# Nanobody design against enhancer of rudimentary homolog

The surface covered by the nanobody consisted mainly of two helices and an exposed strand on enhancer of rudimentary homolog from Spirotrichea. All structures and outcomes here were computed, and no affinity was measured.

Target sequence: MSATASTHTVVLLQFTEDENSRTYLDFDSINDALDGICQIYEQKLKVVNQDAQAITYDLCDLINYLDSIRDLSCLTYNDIQKTYIPHGRDWVKSKIYMSLKKQAK

Starting nanobody: QVQLVESGGGLAKPGGSLRLSCVATGTGGTIRGMGWYRQAPGKDRELVAEIGKYGRKNYADSVKGRFTISRDDAKNAVYLQMSDLKSEDTAVYYCNIKLLSVENPSFKFTFYWGQGTRVTVSS

Structure prediction before any mutation:
Amino acid sequence: MSATASTHTVVLLQFTEDENSRTYLDFDSINDALDGICQIYEQKLKVVNQDAQAITYDLCDLINYLDSIRDLSCLTYNDIQKTYIPHGRDWVKSKIYMSLKKQAK
Amino acid sequence: QVQLVESGGGLAKPGGSLRLSCVATGTGGTIRGMGWYRQAPGKDRELVAEIGKYGRKNYADSVKGRFTISRDDAKNAVYLQMSDLKSEDTAVYYCNIKLLSVENPSFKFTFYWGQGTRVTVSS
């Protein structure tokens, strides 16, 4: 995955069926947004496992967590069209995988 | 093995400054993220600041504008510059890192905690 240095990216979330669980996050780039999405899961793990000296999870664990979220979507700004392009949860999963694959080469 | 060596804690007066340092050794993999957490007596450990691989910084609301996180990838180090210290900042500060490792066809993430460095802010 190639990082575009200033692709403004908005992550829209609803964690449960309760509409009060809706929130959004915005990021200066797609890569930052992907890291931010992973950090949501990671913060949950750190809170639940405060006494553990080390906490391990794999990509499957992350994917399962993302599938448990009621709504997850991203809006990426397109400079050519001057508009935000929506992406669903499968796009997020694919981008996370591609980012990790590039780093592991 | 992974070891985190924290330093820079100590006693400060309100309005003062401290700089925390944490150096990671034995990592063997890519450090995706680094950060600082703190735990005051009788409270849960809470995020203070974190910095991602691409340099994105995230701060707790209570420290925004007063604390600055930075990292030095050449040294595998993360720093927390604390300014305008308040009594509420008194806590044990823990370094945290996120490692990515590739095992078989899988990607694994492991978080490690340091042993902590005490910061005391008192008049």

Residues are numbered sequentially along each chain, without an antibody numbering scheme. At the start, the binder's CDR3 loop and adjoining framework paired backbone to backbone with the target from Gln53 to Leu59. CDR1 and CDR2 faced the target's Asp32, Asp35 and Gln103. Each round altered the parent, meaning the best design up to that point.

Round 1. The replacement was tyrosine 54 to histidine, in CDR2, and the predicted call was no difference. Tyrosine had rested against the target's Asn31 and Asp35 and hydrogen-bonded to its Gln103. The smaller histidine only grazed the first two and lost the bond, which suggested that these contacts contributed little. The parent was kept.

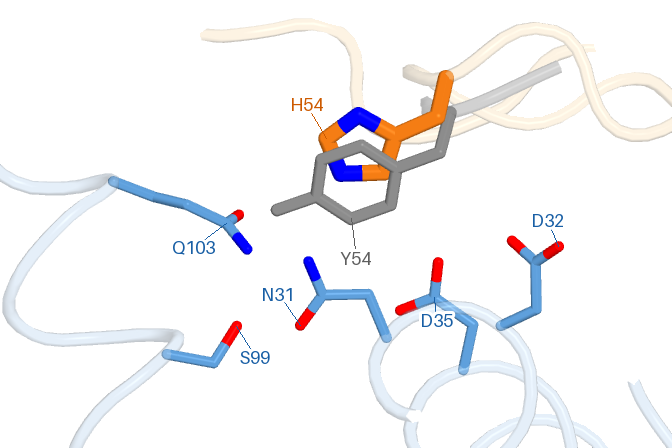
Tyrosine 54 to histidine near target Asn31, Asp35 and Gln103, with the old side chain gray, the new one orange and target residues blue. Dashes in these pictures mark polar contacts in a single prediction; the discussion ignores those that don't recur across predictions.

Round 2. Modelling placed phenylalanine 107 to valine, in CDR3, below the parent. The ring had nestled among the target's Leu59, Tyr97, Leu100, Lys101 and Ala104. Valine preserved the backbone hydrogen bond to Leu59 but none of the packing, so it was probably too short for this largely nonpolar patch. It was dropped.

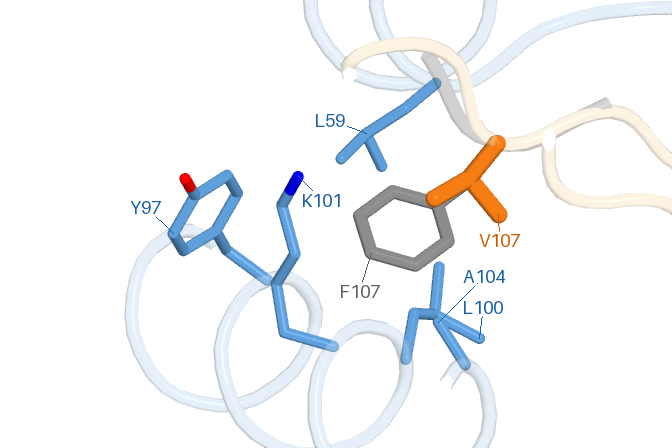
Phenylalanine 107 to valine, with target Leu59, Tyr97, Leu100, Lys101 and Ala104.

Round 3. Leucine 100 to isoleucine and threonine 110 to arginine, both in CDR3, were together expected to leave the complex about as strong as before. Isoleucine kept leucine's contact with the target's own Leu100 and also reached its Gln103 and Ala104, while the binder's Val102 lost touch with Ala104. Arginine lay against target Thr56, where threonine had made a hydrogen bond. Gains and losses may have cancelled, and neither replacement was retained.

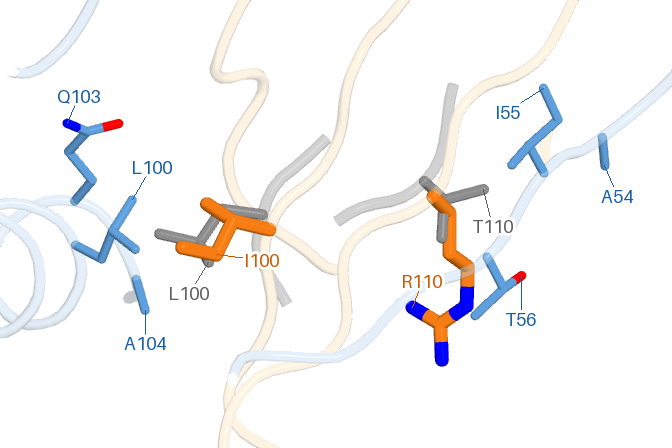
Leucine 100 to isoleucine and threonine 110 to arginine, with target Thr56, Leu100, Gln103 and Ala104.

Round 4. With arginine 32 to tyrosine in CDR1 and arginine 56 to lysine in CDR2, predicted affinity was neither raised nor lowered. Tyrosine traded the salt bridge with target Asp35 for a hydrogen bond and still bonded to Gln103. Lysine gave up arginine's contact with target Phe27 but formed a salt bridge with Asp32. This polar area seemed to accept several kinds of hydrogen-bond donor. The parent stood.

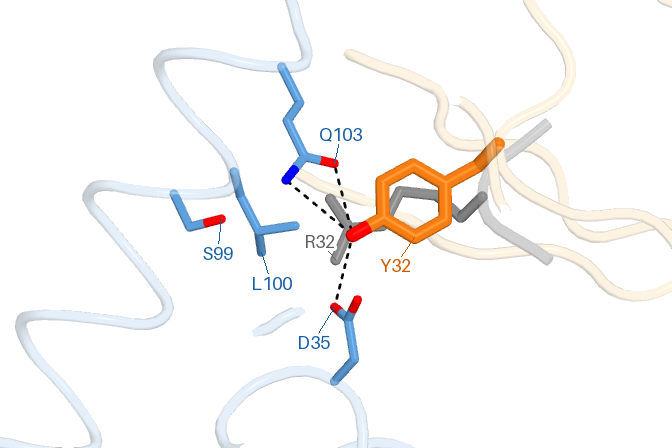
Arginine 32 to tyrosine, with target Asp35, Ser99, Leu100 and Gln103.

Round 5. Phenylalanine 109 to tyrosine, in CDR3, was a downgrade to predicted binding. Both rings packed against the target's Tyr57 and Leu100, and the backbone bond to Tyr57 held. The binder's Tyr54 lost its bond to target Gln103, but that had been tolerated in round 1, so the contacts did not explain the result. The added hydroxyl may have been costly to bury. Phenylalanine stayed.

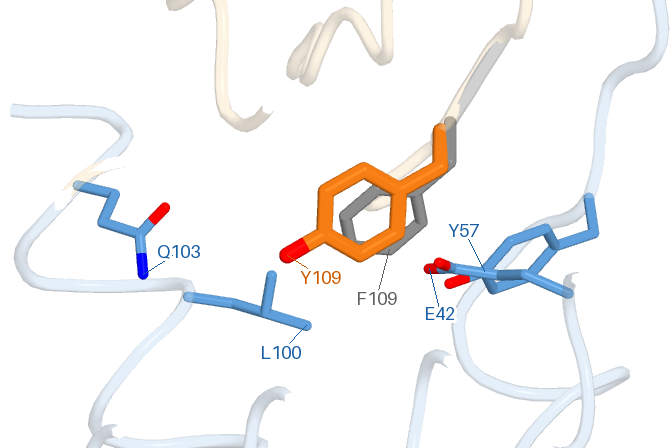
Phenylalanine 109 to tyrosine, with target Glu42, Tyr57, Leu100 and Gln103.

Round 6. Phenylalanine 111 to lysine, in CDR3, was computed to bind more weakly than the parent. The ring had sat between the target's helix, at Glu42 and Lys46, and its strand, at Ile55 and Tyr57. Lysine kept the backbone bond to Ile55 and bonded to the backbone of Glu42, but the packing disappeared, as did the hydrogen bonds from binder Tyr37 to target Gln43 and Lys46. A charged group apparently suited this groove poorly, and it was discarded.

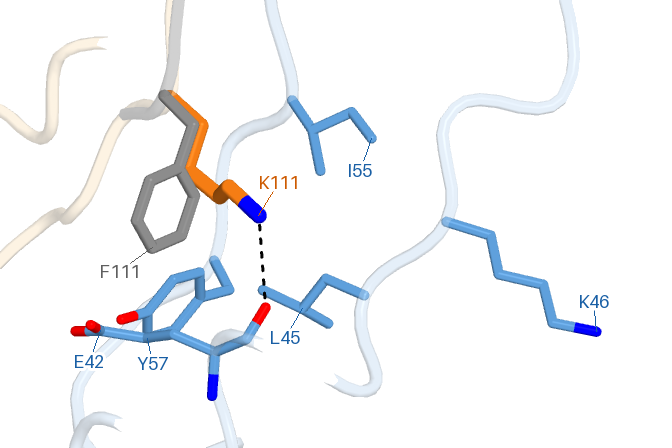
Phenylalanine 111 to lysine, with target Glu42, Leu45, Lys46, Ile55 and Tyr57.

Round 7. For tyrosine 54 to threonine, the predicted call was no difference. Threonine made no lasting contact with the target, giving up Asn31, Asp35 and Gln103, while the binder's Arg56 gained a salt bridge to target Asp32. As with histidine, the tyrosine ring appeared dispensable. The parent was unchanged.

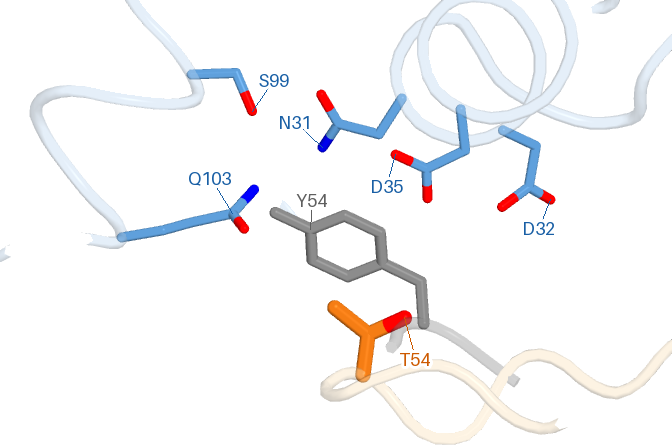
Tyrosine 54 to threonine, with target Asn31, Asp32, Asp35 and Gln103.

Round 8. The prediction for phenylalanine 111 to glycine fell below the parent. The backbone bond to target Ile55 survived, but no side chain remained to lie against Glu42, Lys46, Ile55 and Tyr57. Strand pairing evidently could not make up for an empty groove, and glycine's flexibility may have added to the cost. It was not kept.

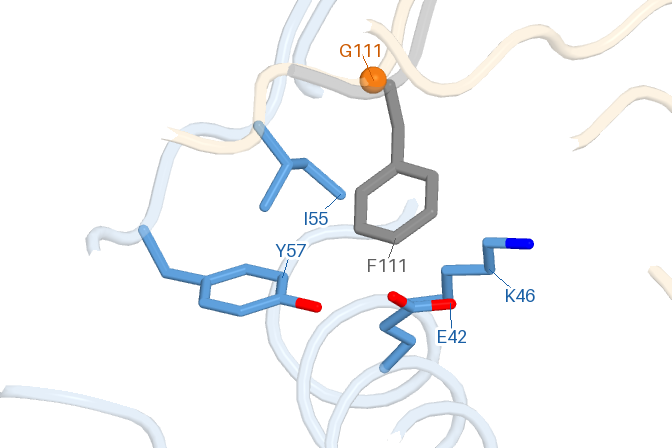
Phenylalanine 111 to glycine, with target Glu42, Lys46, Ile55 and Tyr57.

Round 9. Serine 106 to asparagine, in CDR3, was expected to leave the strength of the complex essentially unchanged. Serine had only brushed the target's Asp58, and asparagine found no steady partner. Exchanging small polar residues at the rim presumably put little at stake. Serine remained.

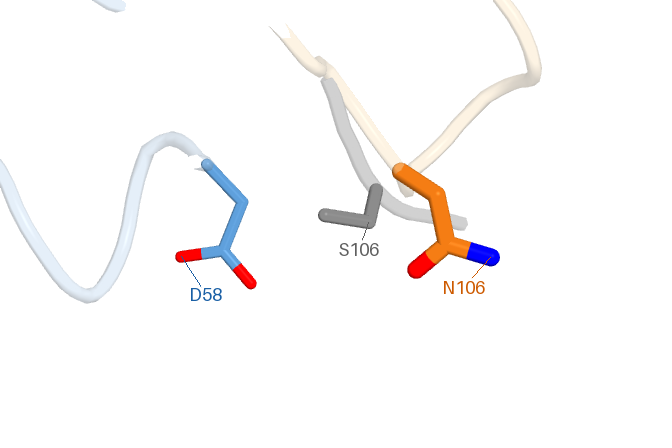
Serine 106 to asparagine, with target Asp58.

Round 10. Arginine 32 to asparagine, combined with threonine 110 to phenylalanine, neither raised nor lowered the modelled affinity. Asparagine kept the hydrogen bond to target Gln103 but lost the salt bridge to Asp35. Phenylalanine leaned on target Thr56 in place of hydrogen-bonding to it, and the backbone of binder Phe109 picked up a bond to that residue. Both positions again looked tolerant, though they had only been changed in pairs. The parent carried on.

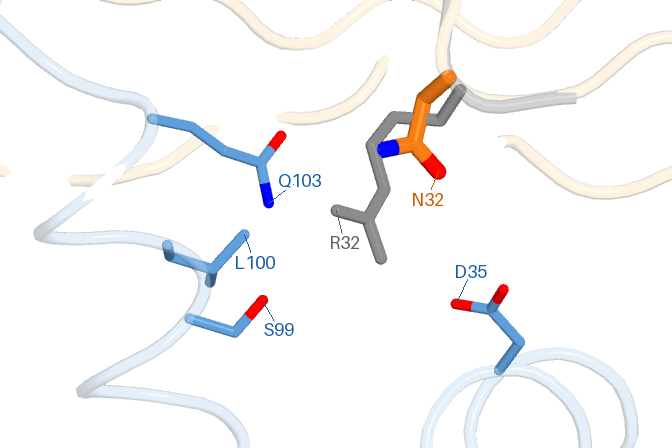
Arginine 32 to asparagine, with target Asp35, Ser99, Leu100 and Gln103.

Round 11. Phenylalanine 111 to isoleucine was an upgrade to predicted binding. Isoleucine kept the packing against target Glu42 and Lys46 and the backbone bond to Ile55, though in this model it lacked the ring's side-chain contacts with Ile55 and Tyr57. The binder's Trp113 shifted its packing from target Gln53 to Ile55, and its Phe109 reached Asp58. A compact, branched hydrophobic residue, well suited to strands, may have filled the groove while letting its neighbours settle. This design became the parent.

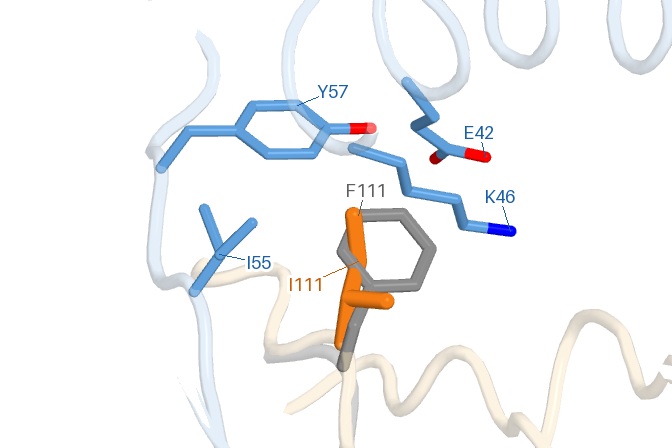
Phenylalanine 111 to isoleucine, with target Glu42, Lys46, Ile55 and Tyr57.

Round 12. Phenylalanine 109 to tyrosine, made on the new parent, came out far weaker in the prediction. Tyrosine held on to target Tyr57 and Leu100 but not Asp58, and the binder's Lys53 left target Gln103. Such small changes hardly accounted for so large a drop. Together with round 5, it suggested that the site had no place for a hydroxyl. The replacement was discarded.

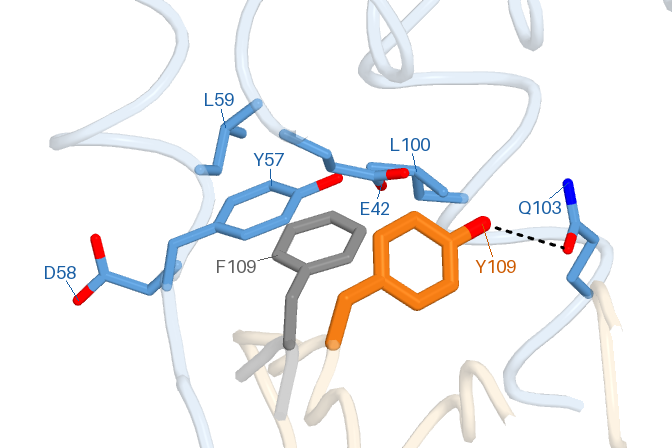
Phenylalanine 109 to tyrosine, with target Tyr57, Asp58, Leu59 and Leu100.

Round 13. Glutamate 50 to tryptophan in CDR2 came with serine 106 to methionine, and the predicted call was worse. Glutamate had made a hydrogen bond to target Gln43 and a salt bridge to Lys46, whereas tryptophan only skimmed Asp35 and Gln39. Methionine went beyond serine's slight touch to pack against target Asp58 and Cys60, while binder Phe109 lost Asp58. The missing polar bonds were a plausible cause, but neither replacement was tested alone. Both were dropped.

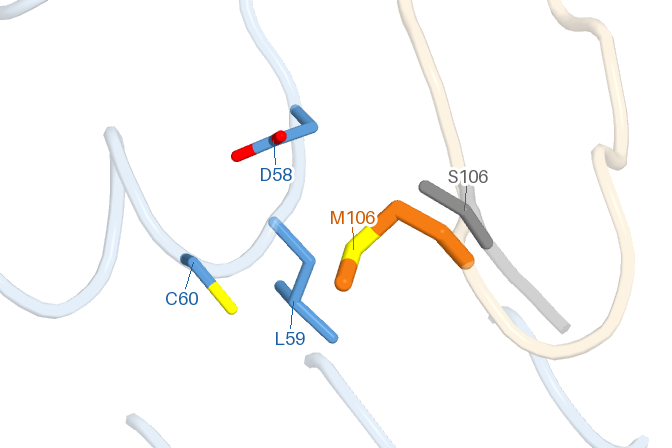
Serine 106 to methionine, with target Asp58, Leu59 and Cys60.

Round 14. Modelling put arginine 56 to serine level with the parent. Arginine had lain against the target's Phe27 and Asp32, and serine simply hydrogen-bonded to Asp32. Neither length nor positive charge seemed necessary at this edge of the interface. Arginine was retained.

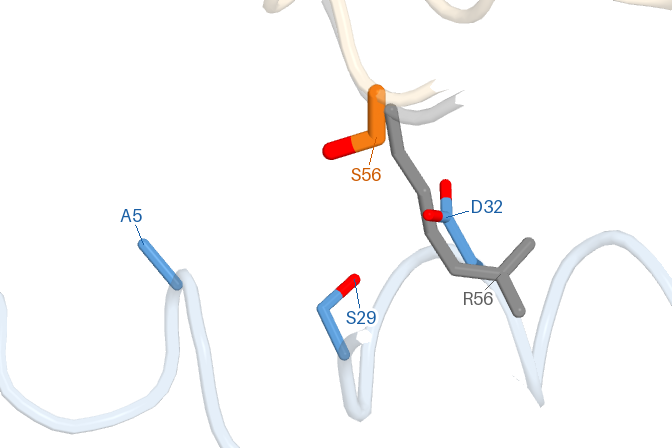
Arginine 56 to serine, with the old binder laid onto the new pose and target Ala5, Ser29 and Asp32 drawn.

Round 15. Isoleucine 111 to arginine was expected to weaken the complex. Arginine formed a salt bridge with target Glu42 and kept the backbone bond to Ile55, but isoleucine's packing on Glu42 and Lys46 was gone, and binder Trp113 lost Lys46 too. Despite its charged residues, the groove seemed to favor nonpolar contact with their carbon chains over an ion pair. Isoleucine stayed.

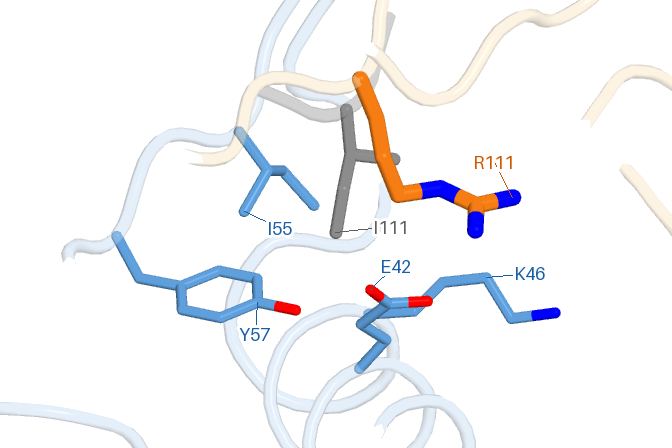
Isoleucine 111 to arginine, with target Glu42, Lys46, Ile55 and Tyr57.

Round 16. Glycine 52 to arginine, in CDR2, raised the predicted affinity. Glycine had scarcely reached the target's Asp35 and Gln39, while arginine made salt bridges with Asp35 and Glu42. It probably helped by spanning unused space to the acidic face of the helix without, as at position 111, removing a hydrophobic side chain. Binder Thr110 lost its bond to target Thr56, but the design became the parent.

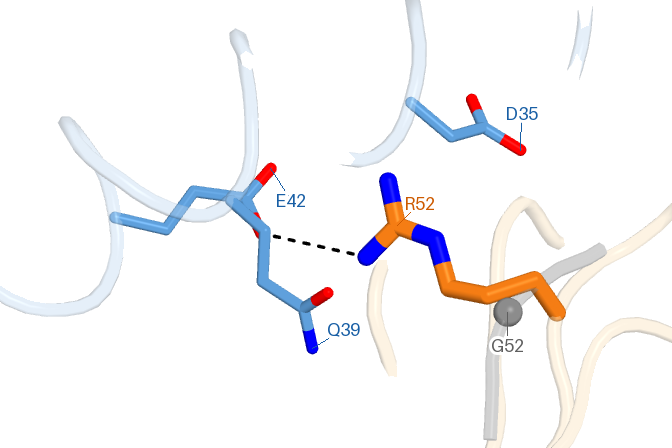
Glycine 52 to arginine, with target Asp35, Gln39 and Glu42.

Round 17. Lysine 98 to leucine and lysine 108 to arginine, both in CDR3, amounted to a large upgrade in predicted binding. Lys98 had formed a salt bridge with target Glu42 but sat close to the like charge of Lys46. Leucine removed both interactions and packed against Glu42 and Tyr57. Arg108 rested on target Thr56, as lysine had. The binder's Tyr37, Asn96 and Thr110 regained hydrogen bonds to target Gln43, Lys46 and Thr56, respectively. Relief of repulsion and added nonpolar packing were a plausible explanation, though the two replacements were never separated. Both were carried forward.

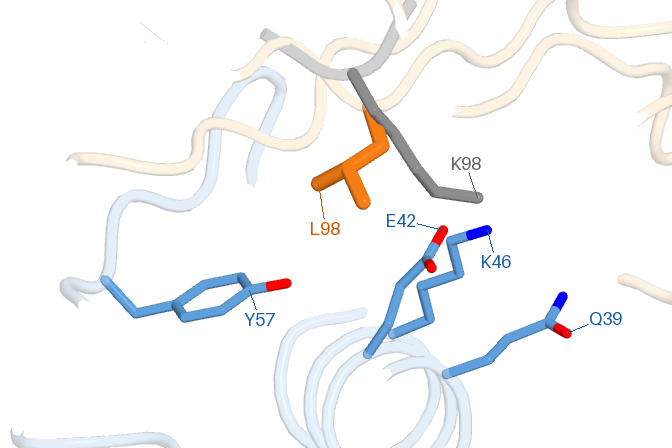
Lysine 98 to leucine, with target Gln39, Glu42, Lys46 and Tyr57.

Round 18. Phenylalanine 107 to proline was weaker than the parent in the prediction. Proline kept the backbone bond to target Leu59 and touched Leu59 and Ala104, but lost Tyr97, Leu100 and Lys101. Like valine, it seemed too small to cover the patch, and it was set aside.

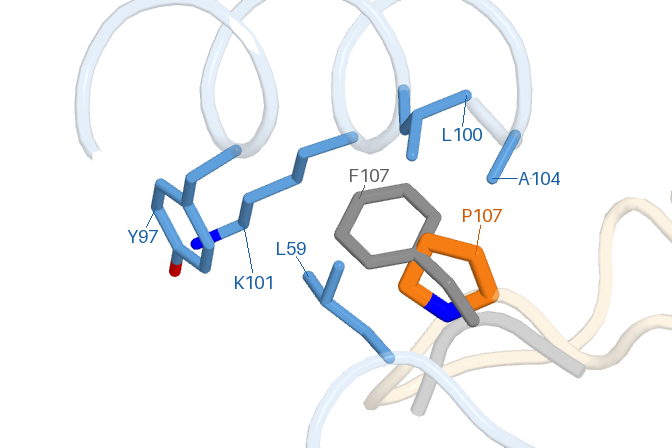
Phenylalanine 107 to proline, with target Leu59, Tyr97, Leu100, Lys101 and Ala104.

The best design overall came from round 17. It carried glycine 52 to arginine, lysine 98 to leucine, lysine 108 to arginine and phenylalanine 111 to isoleucine. It was predicted to bind far better than the starting nanobody, and its interface was modelled with confidence.

Final nanobody: QVQLVESGGGLAKPGGSLRLSCVATGTGGTIRGMGWYRQAPGKDRELVAEIRKYGRKNYADSVKGRFTISRDDAKNAVYLQMSDLKSEDTAVYYCNILLLSVENPSFRFTIYWGQGTRVTVSS

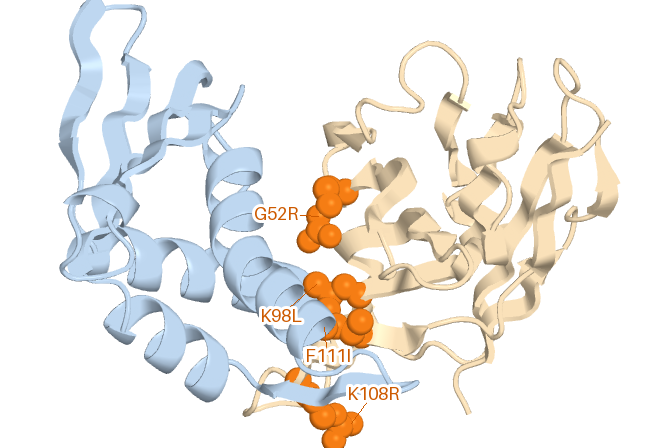
The whole final complex, with the target pale blue, the binder pale orange and side chains that differ from the start as orange spheres.

Against this target, the predictions favored a CDR3 that paired with the exposed strand and anchored itself through nonpolar side chains at binder positions 107, 109 and 111. Position 107 did best with a large ring against target Leu59 and the helix from Tyr97 to Ala104. Position 109 preferred phenylalanine to tyrosine. Position 111 preferred isoleucine to phenylalanine in the groove beside target Glu42 and Lys46.

Positive charge was favored at binder position 52, where arginine reached target Asp35 and Glu42. Leucine at 98, near target Lys46, was favored in combination with arginine at 108. Binder positions 32, 54, 56, 100 and 110 tolerated the replacements tried, as did 106 with asparagine. The predictions argued against small residues at 107, a hydroxyl on the ring at 109, a positive charge or no side chain at 111, and tryptophan at 50 paired with methionine at 106.